A Minibinder Against the LppX_LprAFG Lipoprotein

The target is LppX_LprAFG lipoprotein from Mycobacteriaceae; the sequence shown may be one domain of it.

Target sequence: MLKESSATTAELDSVRLSLAVTGSIENMPVTALDGDVTQQPDPAAKGYAKIAYRGAPAYVAFVVFGGDFYVSQGKGRWVDYGPAAKFYDAASILSPDTGLAGLLTDFVDPEVEGRETIDDVHTVRISGEVSADAAKKIVPQLQATKRTSCTVWIEETGDHHLVALKLASGDDDAVAITFSNWNAPVTVGKPRV

Starting minibinder, the first parent sequence: MRKLTPEEREEIKYMLIRLYLRYLQASPEGEEGENGMSPEELKELKEIMDELYDILKEDEENQ

The two are predicted to dock like this:
Amino acid sequence: MLKESSATTAELDSVRLSLAVTGSIENMPVTALDGDVTQQPDPAAKGYAKIAYRGAPAYVAFVVFGGDFYVSQGKGRWVDYGPAAKFYDAASILSPDTGLAGLLTDFVDPEVEGRETIDDVHTVRISGEVSADAAKKIVPQLQATKRTSCTVWIEETGDHHLVALKLASGDDDAVAITFSNWNAPVTVGKPRV
Amino acid sequence: MRKLTPEEREEIKYMLIRLYLRYLQASPEGEEGENGMSPEELKELKEIMDELYDILKEDEENQ
């Protein structure tokens, strides 16, 4: 099931994702994000992010394009804040070698823990550990230094799409990501600065 | 301090977050040169960010 989900994910042209942080993760200014990711013509993303300074939040419209993180200034204008990795590089997660597909084949001691229905999709919940490197490629702000607890929910039938994942940091901190709209048309243009 | 209008509160929130994004862009970890800031500039930016944060927090306590 993990191998099949990895193959399906490596072939994706686009996906919608929703990211949420539980607890507190140091050096992660983005605490929630909802957006569309595309590989075509090049990796890019667009959506909305919740950014918080000392817990004071604001919602911003963002684009990741050409590796840079853009935030709307209003009136059709954007500011280029440079490398998306300093914030969250949502555009990188579909990379066939190093993104979600790579994480799905990196499990140690995977066990089926249950079954859930997520957004009307029947899933199998699989838990285990992934390498620090695999975890860092999805959420580098976790700054993982050892194997990281990971749970995934994979579509029980069909193409075995990855529907959700959770990367835990200690007892109370986690990043949860859900996925939908696999291969739905997504267009992301270079923002006007 | 007086009570902020909803519009004023939103403006301050976005000013704070835009400064925070610039602070993160300019921070020295792994980045130097054209987009980097001196330690003095980063300290000044941090002080402004904390002043805006204090305004929002004080207004929240008066709600």

Every structure and every verdict on binding below is computed; none comes from an experiment.

The first mutant carries Lys13 to Arg and Pro28 to Asn, both in the binder's helix 1. The modelled interaction gets stronger, and this mutant becomes the parent sequence. Lys13 only grazes the target's Pro57 and Ala58, whereas Arg13 lies against Pro57 and its side chain hydrogen-bonds to that residue's backbone. Pro28 has no steady contact; Asn28 rests on the target's Lys86. Nearby, the backbone of Tyr14 and the side chain of Arg18 gain hydrogen bonds to the target's Gln73. Arginine's larger, hydrogen-bonding head group probably suits this edge, though the two mutations are not separated.

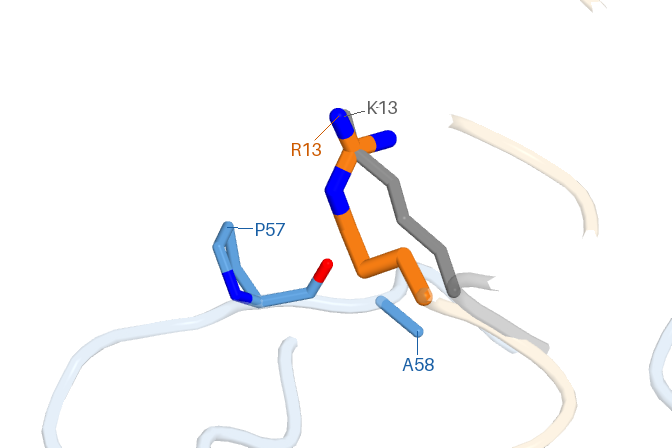
Lys13 to Arg beside the target's Pro57 and Ala58, with the old side chain gray, the new one orange and the target's residues blue. Dashes in these pictures mark polar contacts in a single prediction; only those that persist from model to model count as bonds in the text.

The next mutant combines Tyr14 to Asn with Gln25 to Lys, again in helix 1. The modelled interaction gets weaker, so the parent sequence stays. Tyr14 covers the target's Ala58, Tyr59 and Gln73, and its side chain hydrogen-bonds to the backbone of Tyr59. Asn14 keeps only slight contact with Ala58 and Gln73. Lys25 reproduces Gln25's contacts with the target's Asp80 and Tyr81. The likelier cost is the loss of a large aromatic ring at position 14.

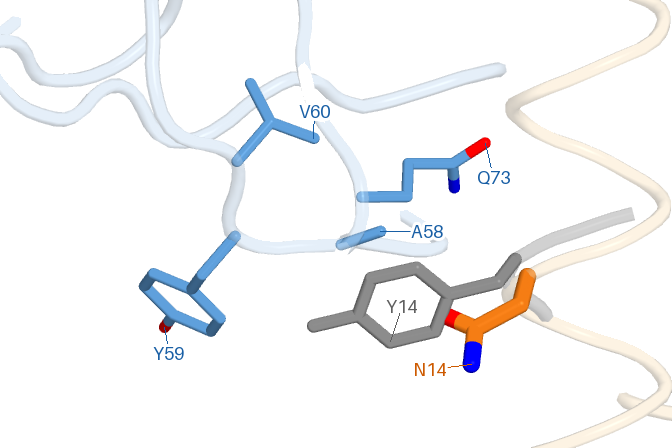
Tyr14 to Asn, with the target's Ala58, Tyr59, Val60 and Gln73.

Tyr14 to Glu is paired with Met49 to Tyr, the second mutation lying in helix 2. The modelled interaction gets much weaker, and the parent sequence is kept. In the parent, Tyr14 makes the contacts just described and Met49 lies against the target's Tyr53. The mutant's predicted placement is too uncertain for its new contacts to be read. Glutamate brings a charge and no ring to position 14, which may contribute, but Tyr49 could be equally responsible.

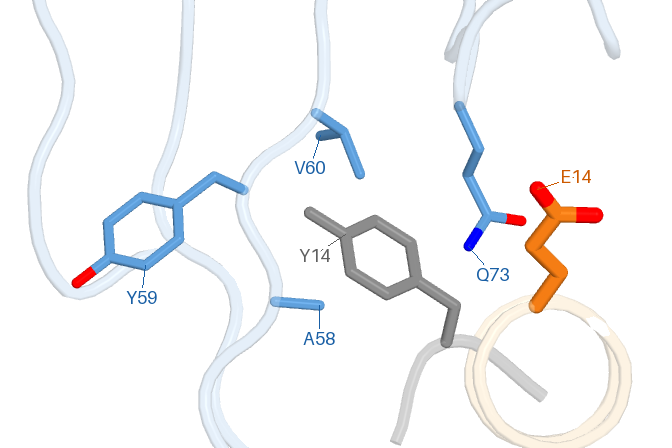
Tyr14 to Glu, with the target's Ala58, Tyr59, Val60 and Gln73.

In helix 1, Leu16 to Glu is tested together with Arg22 to Met. The modelled interaction gets much weaker; the parent sequence is unchanged. Leu16 offers a greasy surface to the target's Tyr53. Glu16 still touches that ring and even hydrogen-bonds to it, while position 22 makes only marginal contact with the target's Tyr81 in either form. Tyr14 loses its contact with Ala58 and its hydrogen bond to Tyr59. A plausible reason is that a charged side chain is costly to bury where leucine sits, so one added hydrogen bond is poor compensation.

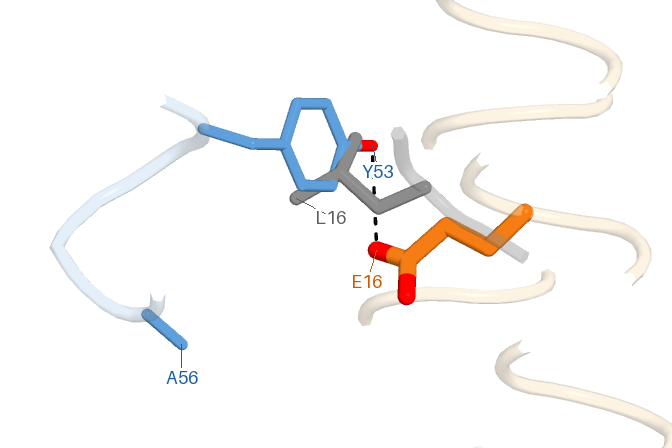
Leu16 to Glu, with the target's Tyr53 and Ala56.

Another helix 1 mutant has Arg13 to Trp and Ser27 to Glu. The modelled interaction gets weaker, and the parent sequence remains in place. Trp13 spreads over the target's Ala56, Pro57 and Ala58 but gives up arginine's hydrogen bond to Pro57. Glu27 gains a salt bridge with the target's Lys86, where Ser27 made only light contact. Meanwhile Tyr14 loses its contacts with Ala58 and Tyr59. The bulk of tryptophan may disturb its neighbor, offsetting the new contacts.

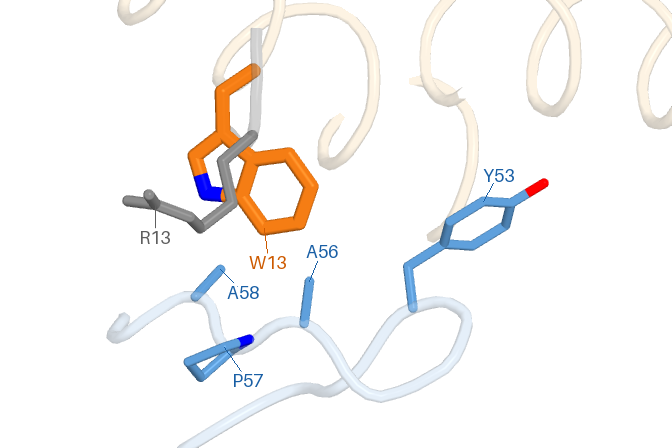
Arg13 to Trp, with the target's Tyr53, Ala56, Pro57 and Ala58.

Ile17 to Met in helix 1 is joined by Asp50 to Leu in helix 2. The modelled interaction gets much weaker, and the parent sequence holds. Ile17 touches the target's Ile51, Ala52, Tyr53 and Ala58; Met17 keeps Ile51 and Ala58 and reaches Gln73. Asp50 hydrogen-bonds to the target's Tyr53 and forms a salt bridge with Arg54, while Leu50 merely lies against Arg54. Losing a negative charge opposite an arginine is a likely part of the cost, though Met17 may share it.

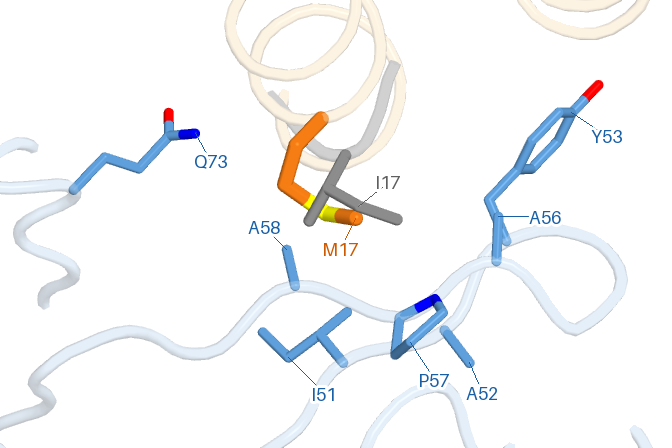
Ile17 to Met, with the target's Ile51, Ala52, Tyr53, Ala56, Pro57, Ala58 and Gln73.

Two helix 2 mutations, Met49 to Leu and Tyr53 to Lys, make up the next mutant. The modelled interaction gets much weaker, leaving the parent sequence as it was. Leu49 still covers the target's Tyr53. The binder's Lys53 keeps the contacts of the binder's Tyr53 with the target's Tyr53 and Arg54, and adds Ala56. On helix 1, however, Tyr14 loses Ala58 and Tyr59. Placing a positive lysine near the target's positive Arg54 may be unfavorable, but the pair does not show which mutation matters more.

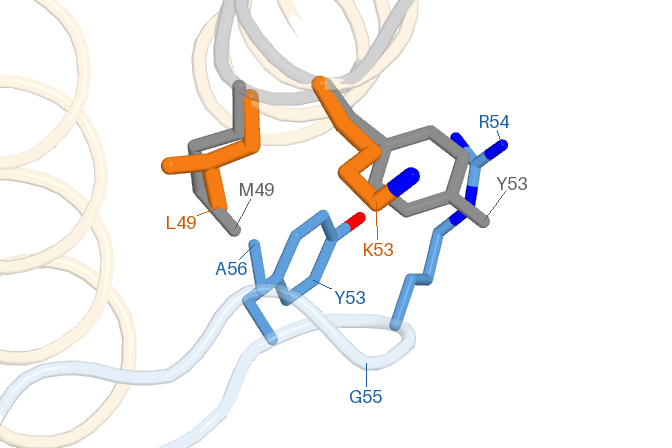
Tyr53 to Lys and Met49 to Leu, with the target's Tyr53, Arg54, Gly55 and Ala56.

Leu21 to Phe and Arg22 to Gly change adjacent positions in helix 1. The modelled interaction gets much weaker, and the parent sequence stands. Leu21 sits among the target's Ile51, Val71, Tyr81 and Phe87; Phe21 touches all four and adds Val60. Position 22 remains at the margin, near Tyr81. Elsewhere Arg13 loses its contacts with Pro57. The larger ring may crowd a site that leucine fills well, although Gly22 could also contribute by loosening the helix.

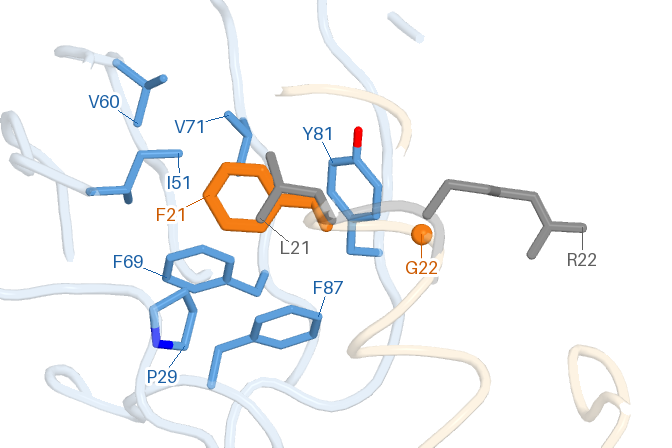
Leu21 to Phe and Arg22 to Gly, with the target's Pro29, Ile51, Val60, Phe69, Val71, Tyr81 and Phe87.

Tyr20 to Met comes with Arg22 to Ala in helix 1. The modelled interaction gets much weaker, so the parent sequence is retained. Tyr20 lies over the target's Pro29, Ala52 and Tyr53, while Arg22 has little contact to lose. No trustworthy placement is predicted for the mutant, so its contacts cannot be compared. Loss of the aromatic ring at position 20 is a reasonable suspect.

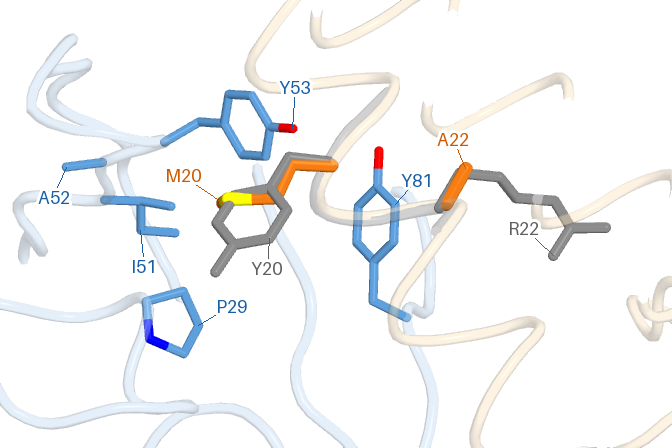
Tyr20 to Met and Arg22 to Ala, with the target's Pro29, Ile51, Ala52, Tyr53 and Tyr81.

Arg18 to Ser in helix 1 and Lys46 to Met in helix 2 are combined next. The modelled interaction gets weaker, and the parent sequence persists. Ser18 retains the hydrogen bond to the target's Gln73. Met46 rests against the target's Tyr53 but cannot keep lysine's side-chain hydrogen bond to it. Tyr14 also loses Tyr59, Ile17 loses Tyr53, and Gln25 loses its hydrogen bond to Asp80. Replacing a polar side chain with a nonpolar one at position 46 may explain part of the drop.

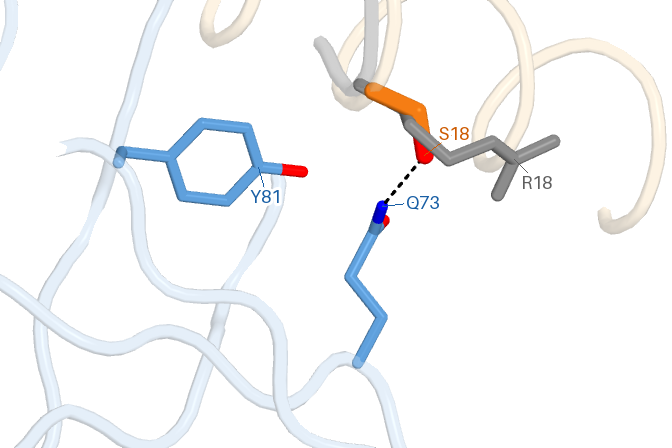
Arg18 to Ser, with the target's Gln73 and Tyr81.

Leu21 to Ala in helix 1 appears alongside Tyr53 to Lys in helix 2. The modelled interaction gets much weaker; the parent sequence does not change. Leu21 fills the space between Ile51, Val71, Tyr81 and Phe87 of the target, and the binder's Tyr53 touches the target's Tyr53 and Arg54. The mutant's pose is unreliable, so what replaces these contacts is unknown. Alanine is probably too small to fill leucine's place, but Lys53 is a second possible cause.

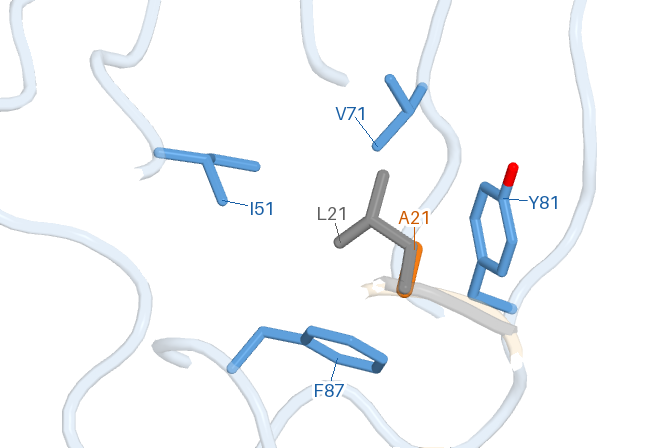
Leu21 to Ala, laid onto the earlier design's pose, with the target's Ile51, Val71, Tyr81 and Phe87.

Tyr20 to Arg and Met49 to Trp alter one residue on each helix. The modelled interaction gets much weaker, and the parent sequence is kept. Tyr20 contacts the target's Pro29, Ala52 and Tyr53, and Met49 contacts the same Tyr53. Again the prediction does not settle on a dependable pose. Arg20, like Met20 earlier, lacks the aromatic ring, which may matter here; the effect of Trp49 cannot be separated.

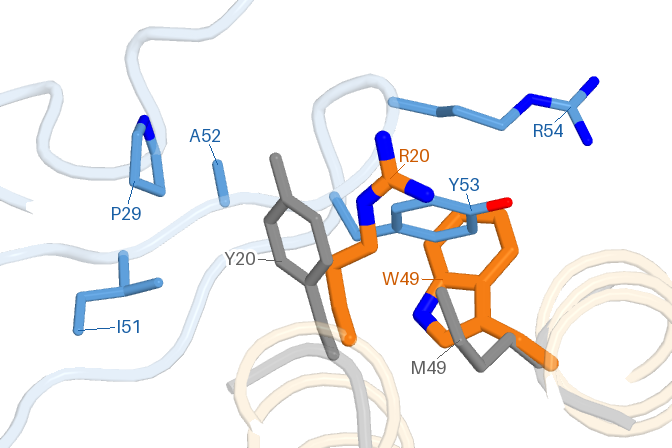
Tyr20 to Arg and Met49 to Trp, laid onto the earlier design's pose, with the target's Pro29, Ile51, Ala52, Tyr53 and Arg54.

Leu16 to Phe and Leu21 to Phe enlarge two helix 1 side chains together. The modelled interaction gets much weaker, and the parent sequence carries on. Phe16 still meets the target's Tyr53, and Phe21 keeps leucine's four partners while adding Val60 and Phe69. Arg13 shifts its hydrogen bond from Pro57 to the backbone of Tyr59, and Tyr14 loses Ala58. More contacts do not help here, perhaps because the added bulk disturbs the fit.

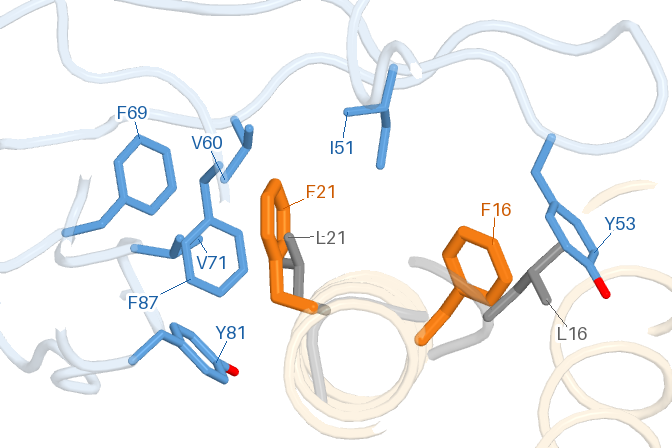
Leu21 to Phe and Leu16 to Phe, with the target's Ile51, Tyr53, Val60, Phe69, Val71, Tyr81 and Phe87.

Leu16 to Tyr is coupled with Leu24 to Ile, also in helix 1. The modelled interaction gets much weaker, and the parent sequence stays. Tyr16 remains against the target's Tyr53, and Ile24 touches the same Pro29, Lys86 and Phe87 as Leu24. Tyr14 gains a hydrogen bond to the target's Arg77 but loses Ala58 and its bond to Tyr59. The contacts alone do not account for so large a drop.

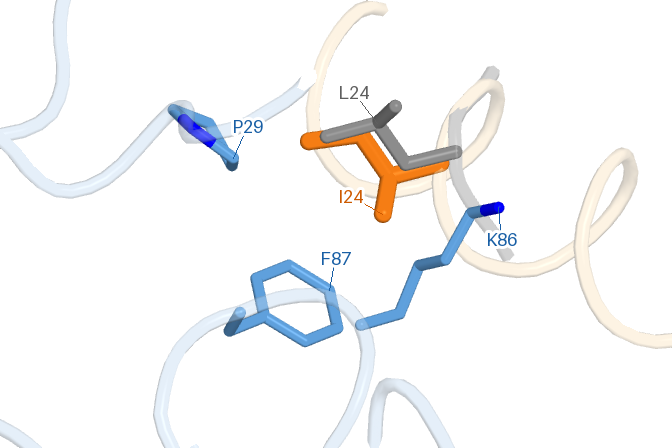
Leu24 to Ile, with the target's Pro29, Lys86 and Phe87.

Helix 2 next receives Lys46 to His and Tyr53 to Ala. The modelled interaction stays about the same, so the parent sequence is not replaced. His46 preserves the hydrogen bond to the target's Tyr53. Ala53 still touches the target's Tyr53 and Arg54, and the binder's Asp54 gains a salt bridge with Arg54. These may balance the contacts that Tyr14 loses with Tyr59 and Gln73.

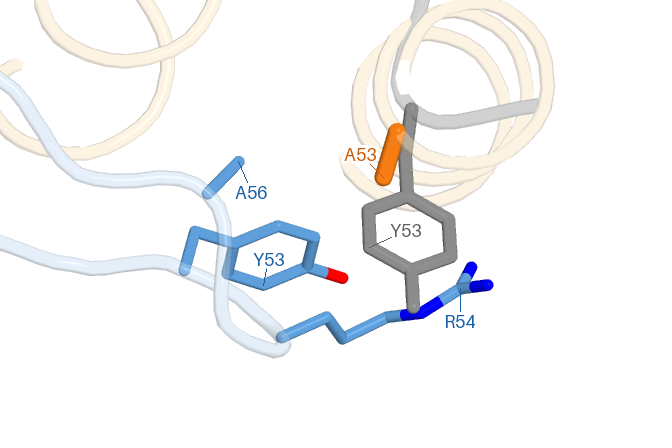
Tyr53 to Ala, with the target's Tyr53, Arg54 and Ala56.

Ile17 to Val in helix 1 accompanies Leu52 to Ile in helix 2. The modelled interaction gets stronger, and this mutant becomes the parent sequence. Val17 keeps the target's Ile51 and Ala58 but gives up Ala52 and Tyr53. Position 52 has no steady contact with the target before or after. The contacts do not explain the gain, and the pair leaves its source open.

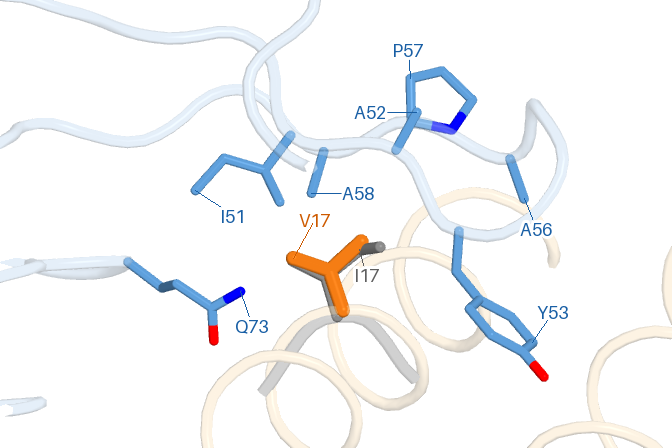
Ile17 to Val, with the target's Ile51, Ala52, Tyr53, Ala56, Pro57, Ala58 and Gln73.

The last parent sequence is the best overall, with a stronger modelled interaction than the starting design. It carries Arg13, Val17, Asn28 and Ile52.

Best design: MRKLTPEEREEIRYMLVRLYLRYLQASNEGEEGENGMSPEELKELKEIMDEIYDILKEDEENQ

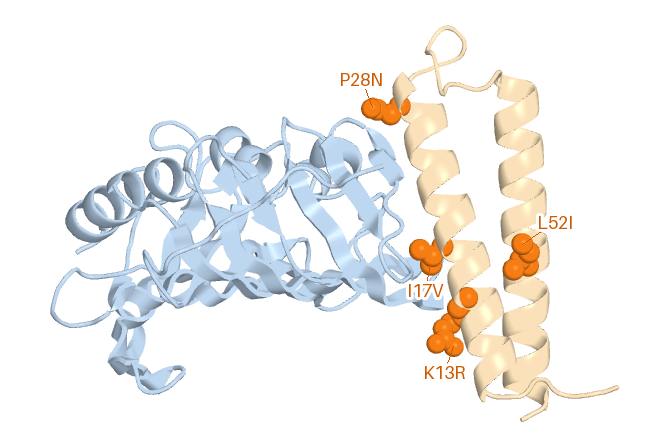
The whole complex, target pale blue and binder pale orange, with the side chains that differ from the start as orange spheres.

For this target, the predictions favor a helix 1 with a mostly nonpolar face and selected polar contacts. Leucine is the best choice tried at positions 16 and 21: charge or added bulk at 16, and either smaller or larger side chains at 21, appear only in much weaker mutants. Tyrosine is favored at 14 and 20, against the target's Ala58–Tyr59 and Pro29–Tyr53 regions. Arg13 suits the Pro57 edge better than tryptophan in the pairs tested, and a compact valine is acceptable at 17. On helix 2, the predictions favor keeping Asp50 opposite the target's Arg54, a hydrogen-bonding side chain at 46 and methionine at 49. Position 53 tolerates alanine in one pair, while lysine there is best avoided. Because every mutant carries two mutations, these preferences remain provisional, and a longer list of contacts is no guarantee of a stronger predicted interaction.